The target was phage tail assembly chaperone G from Enterococcus.

Target sequence: MAIKIKFKLNGKNRTFTQQTINARKMRKLFKFYSDMSKVENGETTKSELDVLDDMLILVENFFDDQDVNFDNLLDGLEATELMPTLQDVFEQVAQLGQDEKKI

Starting binder sequence: DKFERLLRRVQGKVNNPKNITMSEILMLLGYYYTALLGERLAKRAQKELKEIGSKDEKLKKLVKYYKDFYKKEAEQVKALFKDIKRKKKENS

In silico complex, binder last:
Amino acid sequence: MAIKIKFKLNGKNRTFTQQTINARKMRKLFKFYSDMSKVENGETTKSELDVLDDMLILVENFFDDQDVNFDNLLDGLEATELMPTLQDVFEQVAQLGQDEKKI
Amino acid sequence: DKFERLLRRVQGKVNNPKNITMSEILMLLGYYYTALLGERLAKRAQKELKEIGSKDEKLKKLVKYYKDFYKKEAEQVKALFKDIKRKKKENS
Repeated sequence: MAIKIKFKLNGKNRTFTQQTINARKMRKLFKFYSDMSKVENGETTKSELDVLDDMLILVENFFDDQDVNFDNLLDGLEATELMPTLQDVFEQVAQLGQDEKKI
Repeated sequence: DKFERLLRRVQGKVNNPKNITMSEILMLLGYYYTALLGERLAKRAQKELKEIGSKDEKLKKLVKYYKDFYKKEAEQVKALFKDIKRKKKENS
């Protein structure tokens, strides 16, 4: 199963696809969840903007396509699209990373 | 709605928590942490609108809508995880 993200790039609506999520990429998701547990518990000084930046960088790291990057995501998503797009990507990665048949 | 379907699916498994998959837990965590962020960003926007004395009532209503929406999503996931934890203790 592949993961997909949609955003506007160079004035056009684009769909970018990542075919596989390897163990290194899954480890980054687990690391992010561990960091968010610390943010939730007040064990860090990260602002909400720092957390948003971390999420965007994480999405950038999921895709090998270099057009999926921090700046292009920020520029290519309307404000109301941002959280739903992040939620959709994280859902897809969680589902793809647990596919037992790929072994 | 994908979130509502996921939430209901896992809620139906609470009494037998071993049937809840790691994928379902990871998806719920994703919704939880993105909803927490969404609520905080909306609260920040709400505060900034008050500070500048904005009279854009449509924008104020939209920001409040998203704040409440993400607060509810985060609360639903948190409540579900609390129930799962409780049932795991009872079944140990």

All structures and binding outcomes were predicted, and none was measured.

The first variant changed A to G at position 35 and R to I at position 40, both in binder helix 2. Predicted affinity was lower than for the starting design, which remained the reference. I40 packed against target E48, which R40 had only grazed, but binder L36 and R44 lost packing contacts. Glycine may also have made the helix less stable.

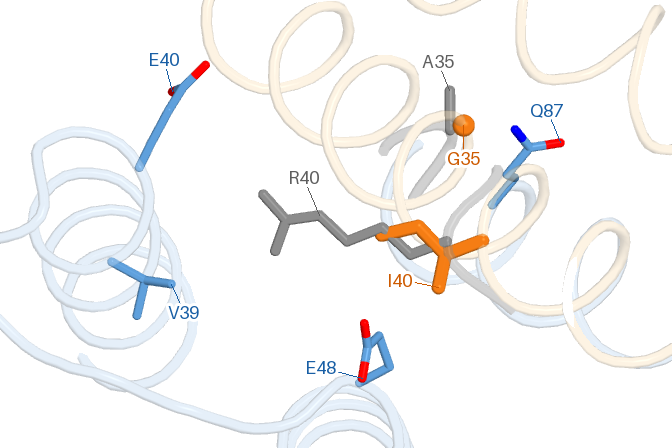
R to I at position 40 and A to G at position 35 near target E40, E48 and Q87, with old side chains gray, new ones orange and target residues blue. Dashes in these pictures mark polar contacts in a single prediction; the text counts only contacts that most of the models share.

Changing T to H at position 34 and R to I at position 44 reduced predicted binding. T34 had packed against target M55, Q87 and F90 and hydrogen-bonded to Q87, whereas the larger histidine met only M83 and Q87, without that bond. Uncharged I44 could not keep the salt bridge to target E48. Either loss could have contributed.

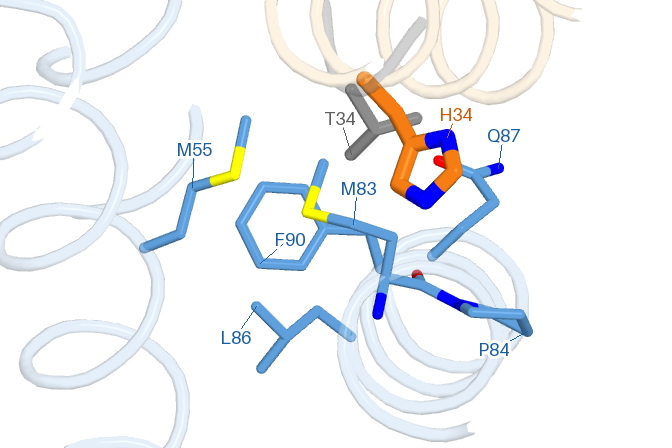
T to H at position 34, with target M55, M83, Q87 and F90.

The next variant combined Y to R at position 31, T to Q at position 34 and Y to F at position 70. Predicted affinity was much lower. The binder could not be placed reliably, leaving its new contacts unknown. In the reference, Y31 had hydrogen-bonded to target E91, and Y70, in helix 3, had rested against target M83.

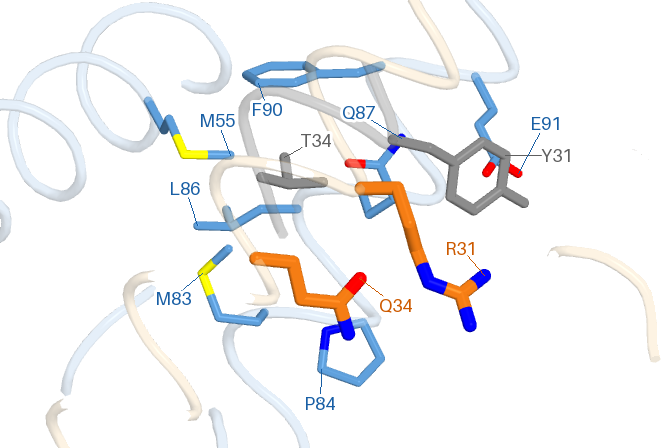
T to Q at position 34 and Y to R at position 31, with target Q87, F90 and E91.

Together, S to Q at position 23 and T to D at position 34 were predicted to impair binding severely. No dependable model of the complex emerged. S23 had contacted target Q98, while T34 had lain against nonpolar target M55 and F90, where burying a charged aspartate would probably be costly.

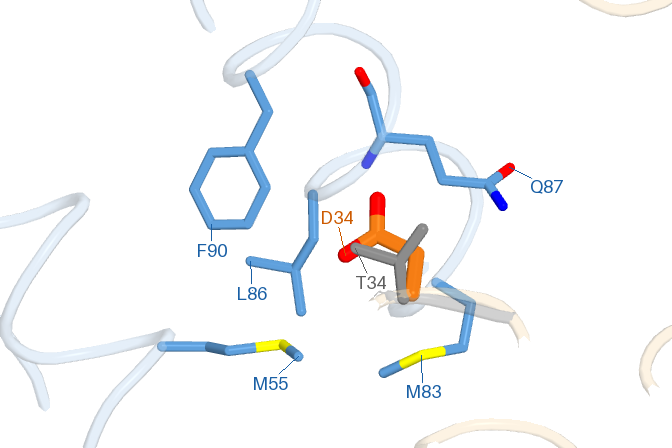
T to D at position 34, overlaid on the reference pose beside target M55, Q87 and F90.

With L to A at position 29 and A to P at position 35, predicted binding was greatly reduced. The binder's placement was again uncertain. Alanine removed most of a side chain that had packed against target Y33, and proline, which cannot donate a backbone hydrogen bond, may have distorted helix 2.

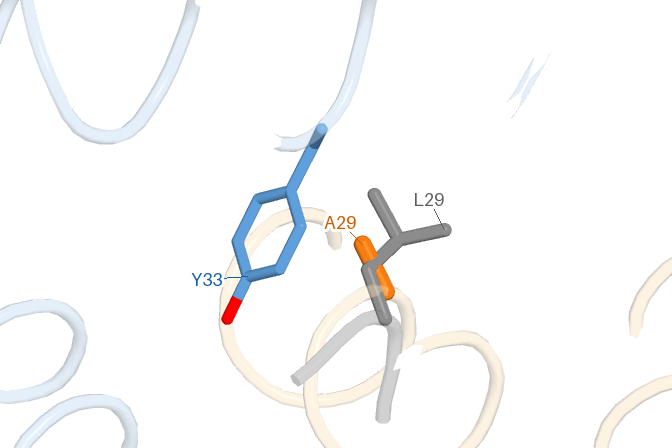
L to A at position 29, beside target Y33.

Mutating T to F at position 34, L to F at position 37 and Y to P at position 70 gave much lower predicted affinity. F34 reached additional target residues, and F37 kept leucine's partners, target E48, V51, L52, M55 and M83. However, the backbone at binder L26 and G30 lost its hydrogen bonds to target Y33, and position 70 lost target M83. The rings may have displaced helix 2, or proline may have disrupted helix 3.

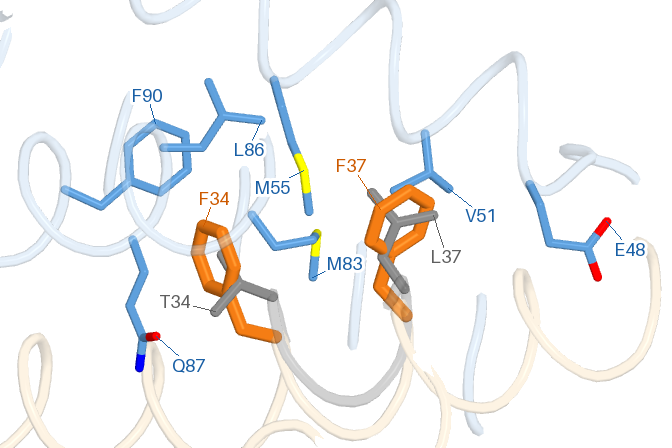
T to F at position 34 and L to F at position 37, with target M55, M83 and F90.

Changing L to I at position 26 and M to S at position 27 left predicted binding essentially unchanged, and neither mutation was kept. I26 retained target F30, Y33 and A94 but lost Q98. S27 traded packing against target E91 and A94 for a hydrogen bond to E91, while binder Y31 lost its own bond to that residue. Gains and losses may have balanced.

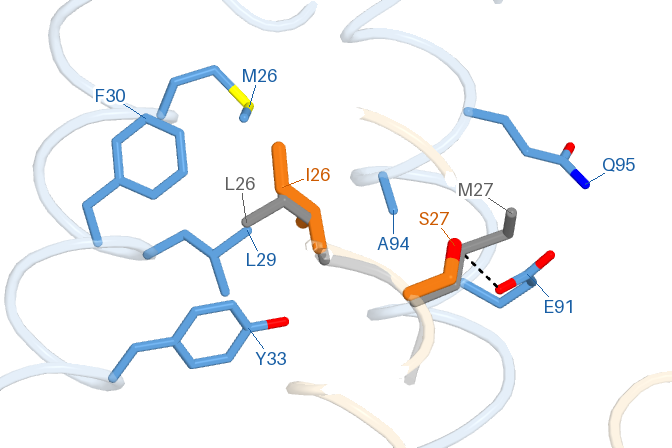
L to I at position 26 and M to S at position 27, with target F30, Y33, E91 and A94.

A variant with T to S at position 34 and Y to M at position 70 had lower predicted affinity. M70 still met target M83, but S34, lacking threonine's methyl group, lost target M55 and F90 and the hydrogen bond to Q87. Binder L37 also lost M55, suggesting looser packing over this nonpolar patch.

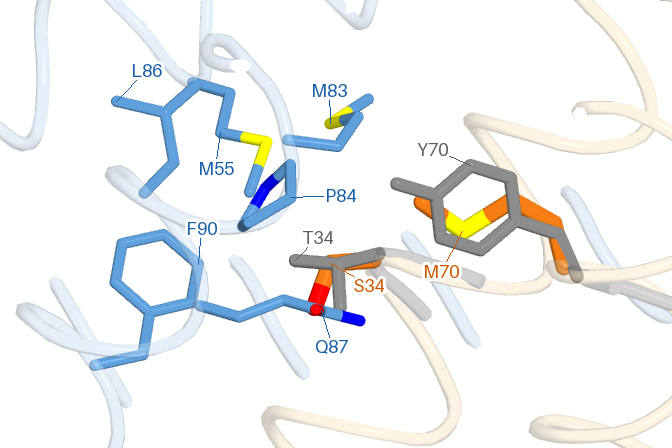
T to S at position 34 and Y to M at position 70, with target M55, M83, Q87 and F90.

The combination of L to K at position 29, T to I at position 34 and A to G at position 35 was predicted to impair binding greatly. K29 still lay against target Y33. I34 had no hydroxyl to offer target Q87 and lost F90, and binder E73 also lost its hydrogen bond to Q87. These losses, or the flexibility of glycine, could account for the decline.

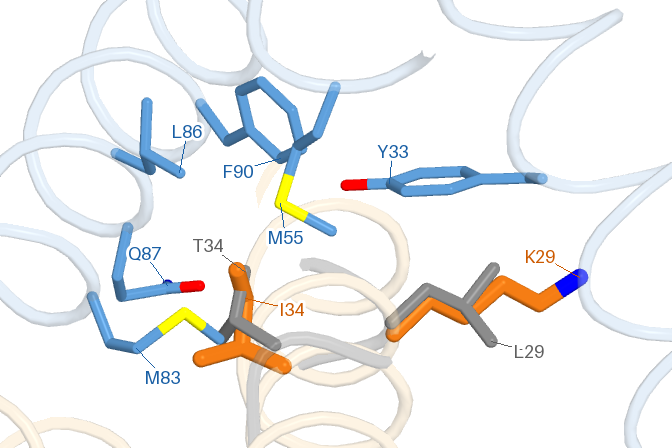
T to I at position 34 and L to K at position 29, with target Y33, M55 and Q87.

Pairing L to K at position 29 with Y to T at position 66 improved predicted binding, and this variant became the reference. Lysine preserved the contact with target Y33, as its long hydrocarbon stem can pack against a ring. In helix 3, T66 gave up tyrosine's contact with target T80. The contacts did not explain the gain.

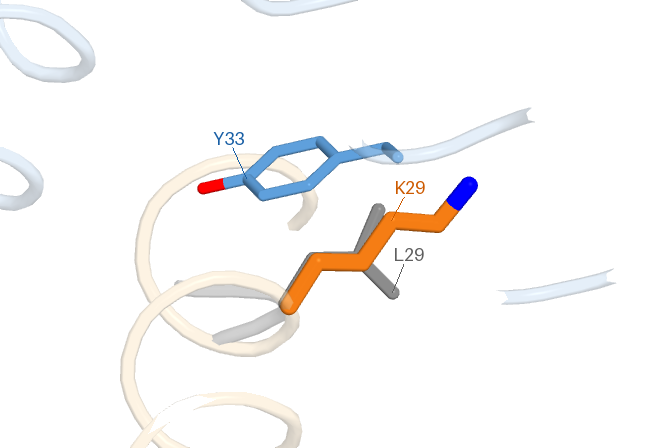
L to K at position 29, beside target Y33.

Next came R to Q at position 9, A to T at position 35 and L to A at position 41. Predicted affinity was much lower. Position 9, in helix 1, made no lasting target contact, and T35 only brushed target Q87. A41 lost leucine's packing against target E48, while binder R44 lost target L49 and binder E73 its bond to Q87. The penalty may have been shared among these losses.

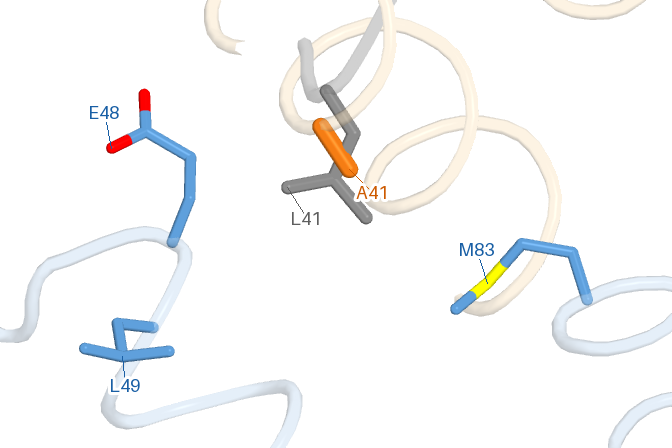
L to A at position 41, with target E48, L49 and M83.

After mutation of T to Y at position 21 and M to E at position 22, predicted binding was about the same, and the reference stood. These positions, where a loop enters helix 2, had made little contact. Y21 now met target D99, E100 and K102, and E22 formed a backbone hydrogen bond with target K101. Wider contact with the target's tail thus brought no evident benefit.

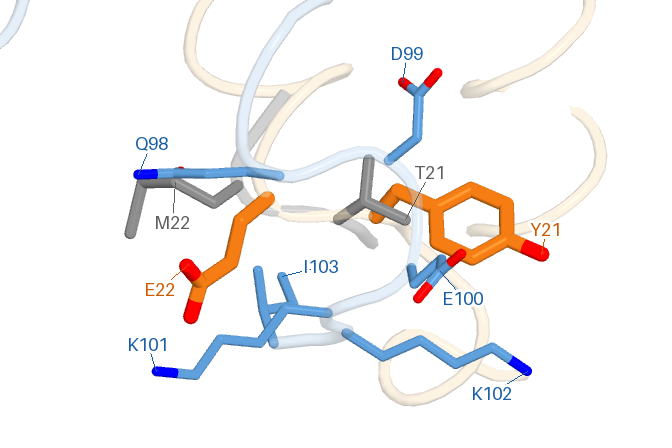
T to Y at position 21 and M to E at position 22, with target Q98 through I103.

Changing M to A at position 27 and reverting T to Y at position 66 made little difference to predicted affinity, and the variant was set aside. Alanine gave up most of methionine's packing against target E91, A94 and Q95, while Y66 regained target T80. Either both effects were small or they cancelled.

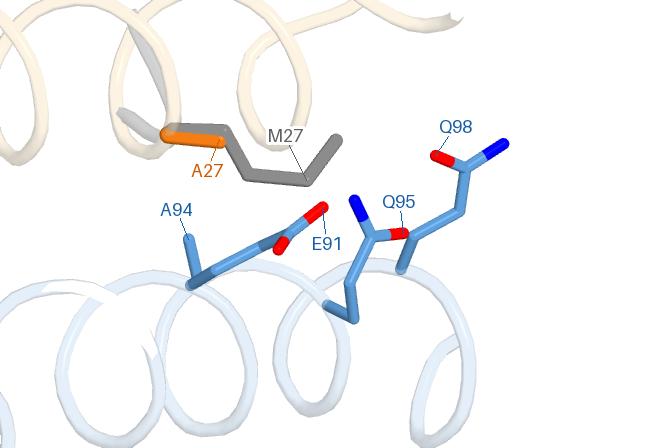
M to A at position 27, with target E91, A94 and Q95.

The mutations L to Y at position 37 and R to E at position 44 were predicted to impair binding. Although larger than leucine, tyrosine lost target L52 and M83, suggesting a poorer fit. E44 replaced the salt bridge to target E48 with a close, probably repulsive, pair of negative charges.

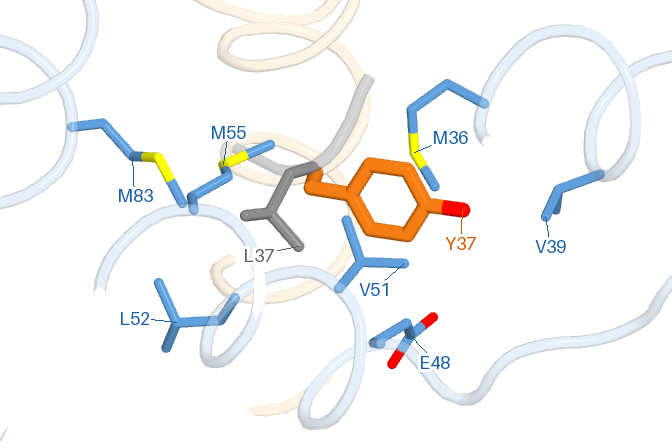
L to Y at position 37, with target E48, V51, L52, M55 and M83.

Another variant joined T to Y at position 21, M to A at position 27 and E to Q at position 73. Predicted affinity was higher, and all three mutations entered the reference. Y21 only grazed target K101, A27 made lighter contact than methionine, and Q73 kept the hydrogen bond to target Q87. Removing a negative charge near an acidic target surface may have helped, but that mutation was never tested alone.

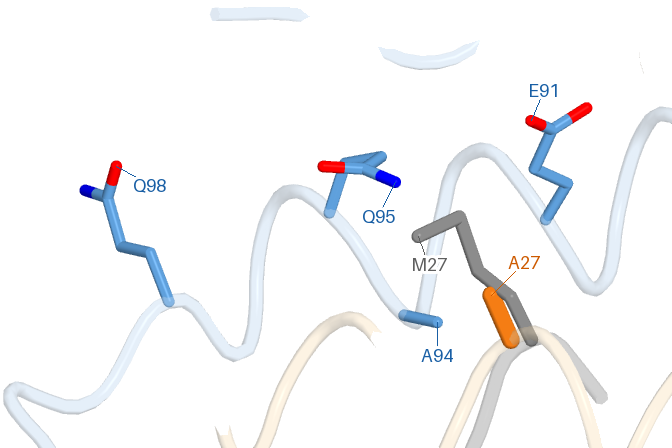
M to A at position 27, with target E91, A94, Q95 and Q98.

With A to S at position 35 and S to N at position 92, predicted binding was effectively unchanged, so the reference was retained. S35 turned a glancing contact with target Q87 into a hydrogen bond, perhaps worth little more than the bonds to water it replaced. Position 92, at the binder's end, had no stable target contact before or after.

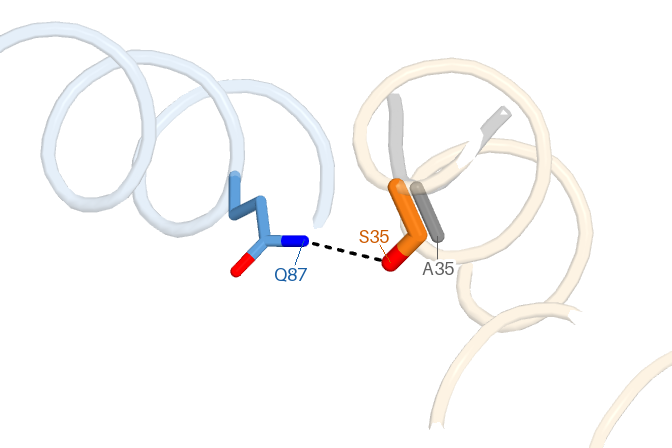
A to S at position 35, beside target Q87.

Mutating K to N at position 2 and R to K at position 40 was predicted to improve binding, and both mutations were carried forward. N2, in helix 1, lost lysine's salt bridge to target D88, and K40 only brushed target E48, against which arginine had packed. These diminished contacts offered no explanation for the improvement.

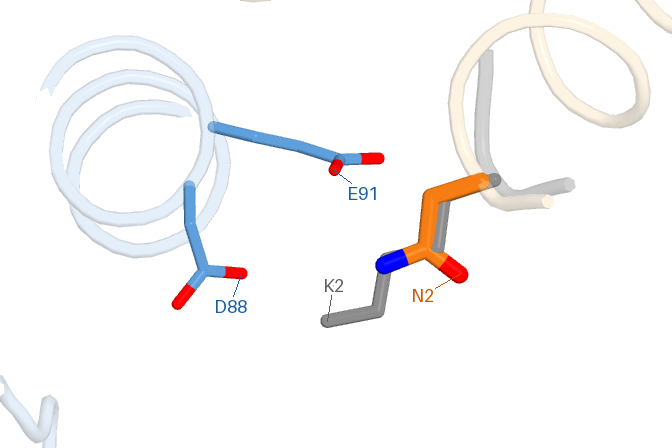
K to N at position 2, with target D88 and E91.

Changing S to F at position 23 and Y to K at position 31 sharply reduced predicted binding. F23 contacted target Q98, as serine had. K31 kept target Q87 but lost both the packing and the hydrogen bond with E91, suggesting that a complementary charge could not replace tyrosine's ring and hydroxyl, although the bulk of F23 may also have mattered.

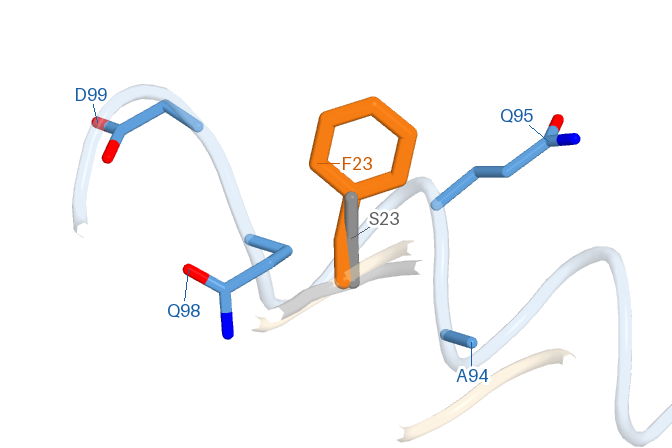
S to F at position 23, with target A94, Q95, Q98 and D99.

The best design was therefore the reference carrying N2, Y21, A27, K29, K40, T66 and Q73. Its predicted affinity was much higher than that of the starting design, and its interface was modelled with confidence.

Final binder sequence: DNFERLLRRVQGKVNNPKNIYMSEILALKGYYYTALLGEKLAKRAQKELKEIGSKDEKLKKLVKYTKDFYKKQAEQVKALFKDIKRKKKENS

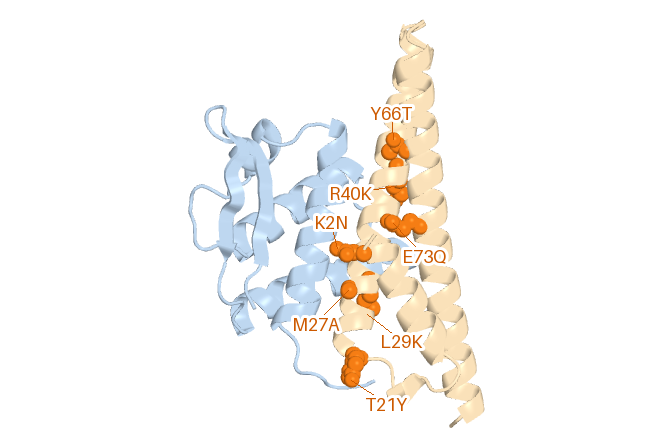
The final complex, with the target pale blue, the binder pale orange and side chains that differ from the start as orange spheres.

The predictions favored an interface carried by binder helix 2. At its center, T34 supplied a small side chain able both to pack against target M55 and F90 and to hydrogen-bond to Q87. Every variant replacing it had lower predicted affinity, though each carried other mutations. Around it, the favored residues were aliphatic L26 against target F30 and Y33, L37 against target V51, L52, M55 and M83, and Y31 bonded to target E91. Nonpolar L41 and positively charged R44 met target E48. From helix 3, Y70 covered target M83 and neutral Q73 bonded to Q87. Position 27 tolerated a small side chain and position 29 a lysine, while binder residues 20 to 22 lay along the target's tail, with uncertain benefit.

The predictions disfavored variants that put proline or additional glycine in the contacting helices, aromatic rings at positions 34 or 37, a positive charge in place of Y31, alanine at position 41, or a negative charge facing target E48. They favored preserving the closely fitted core over simply adding contacts.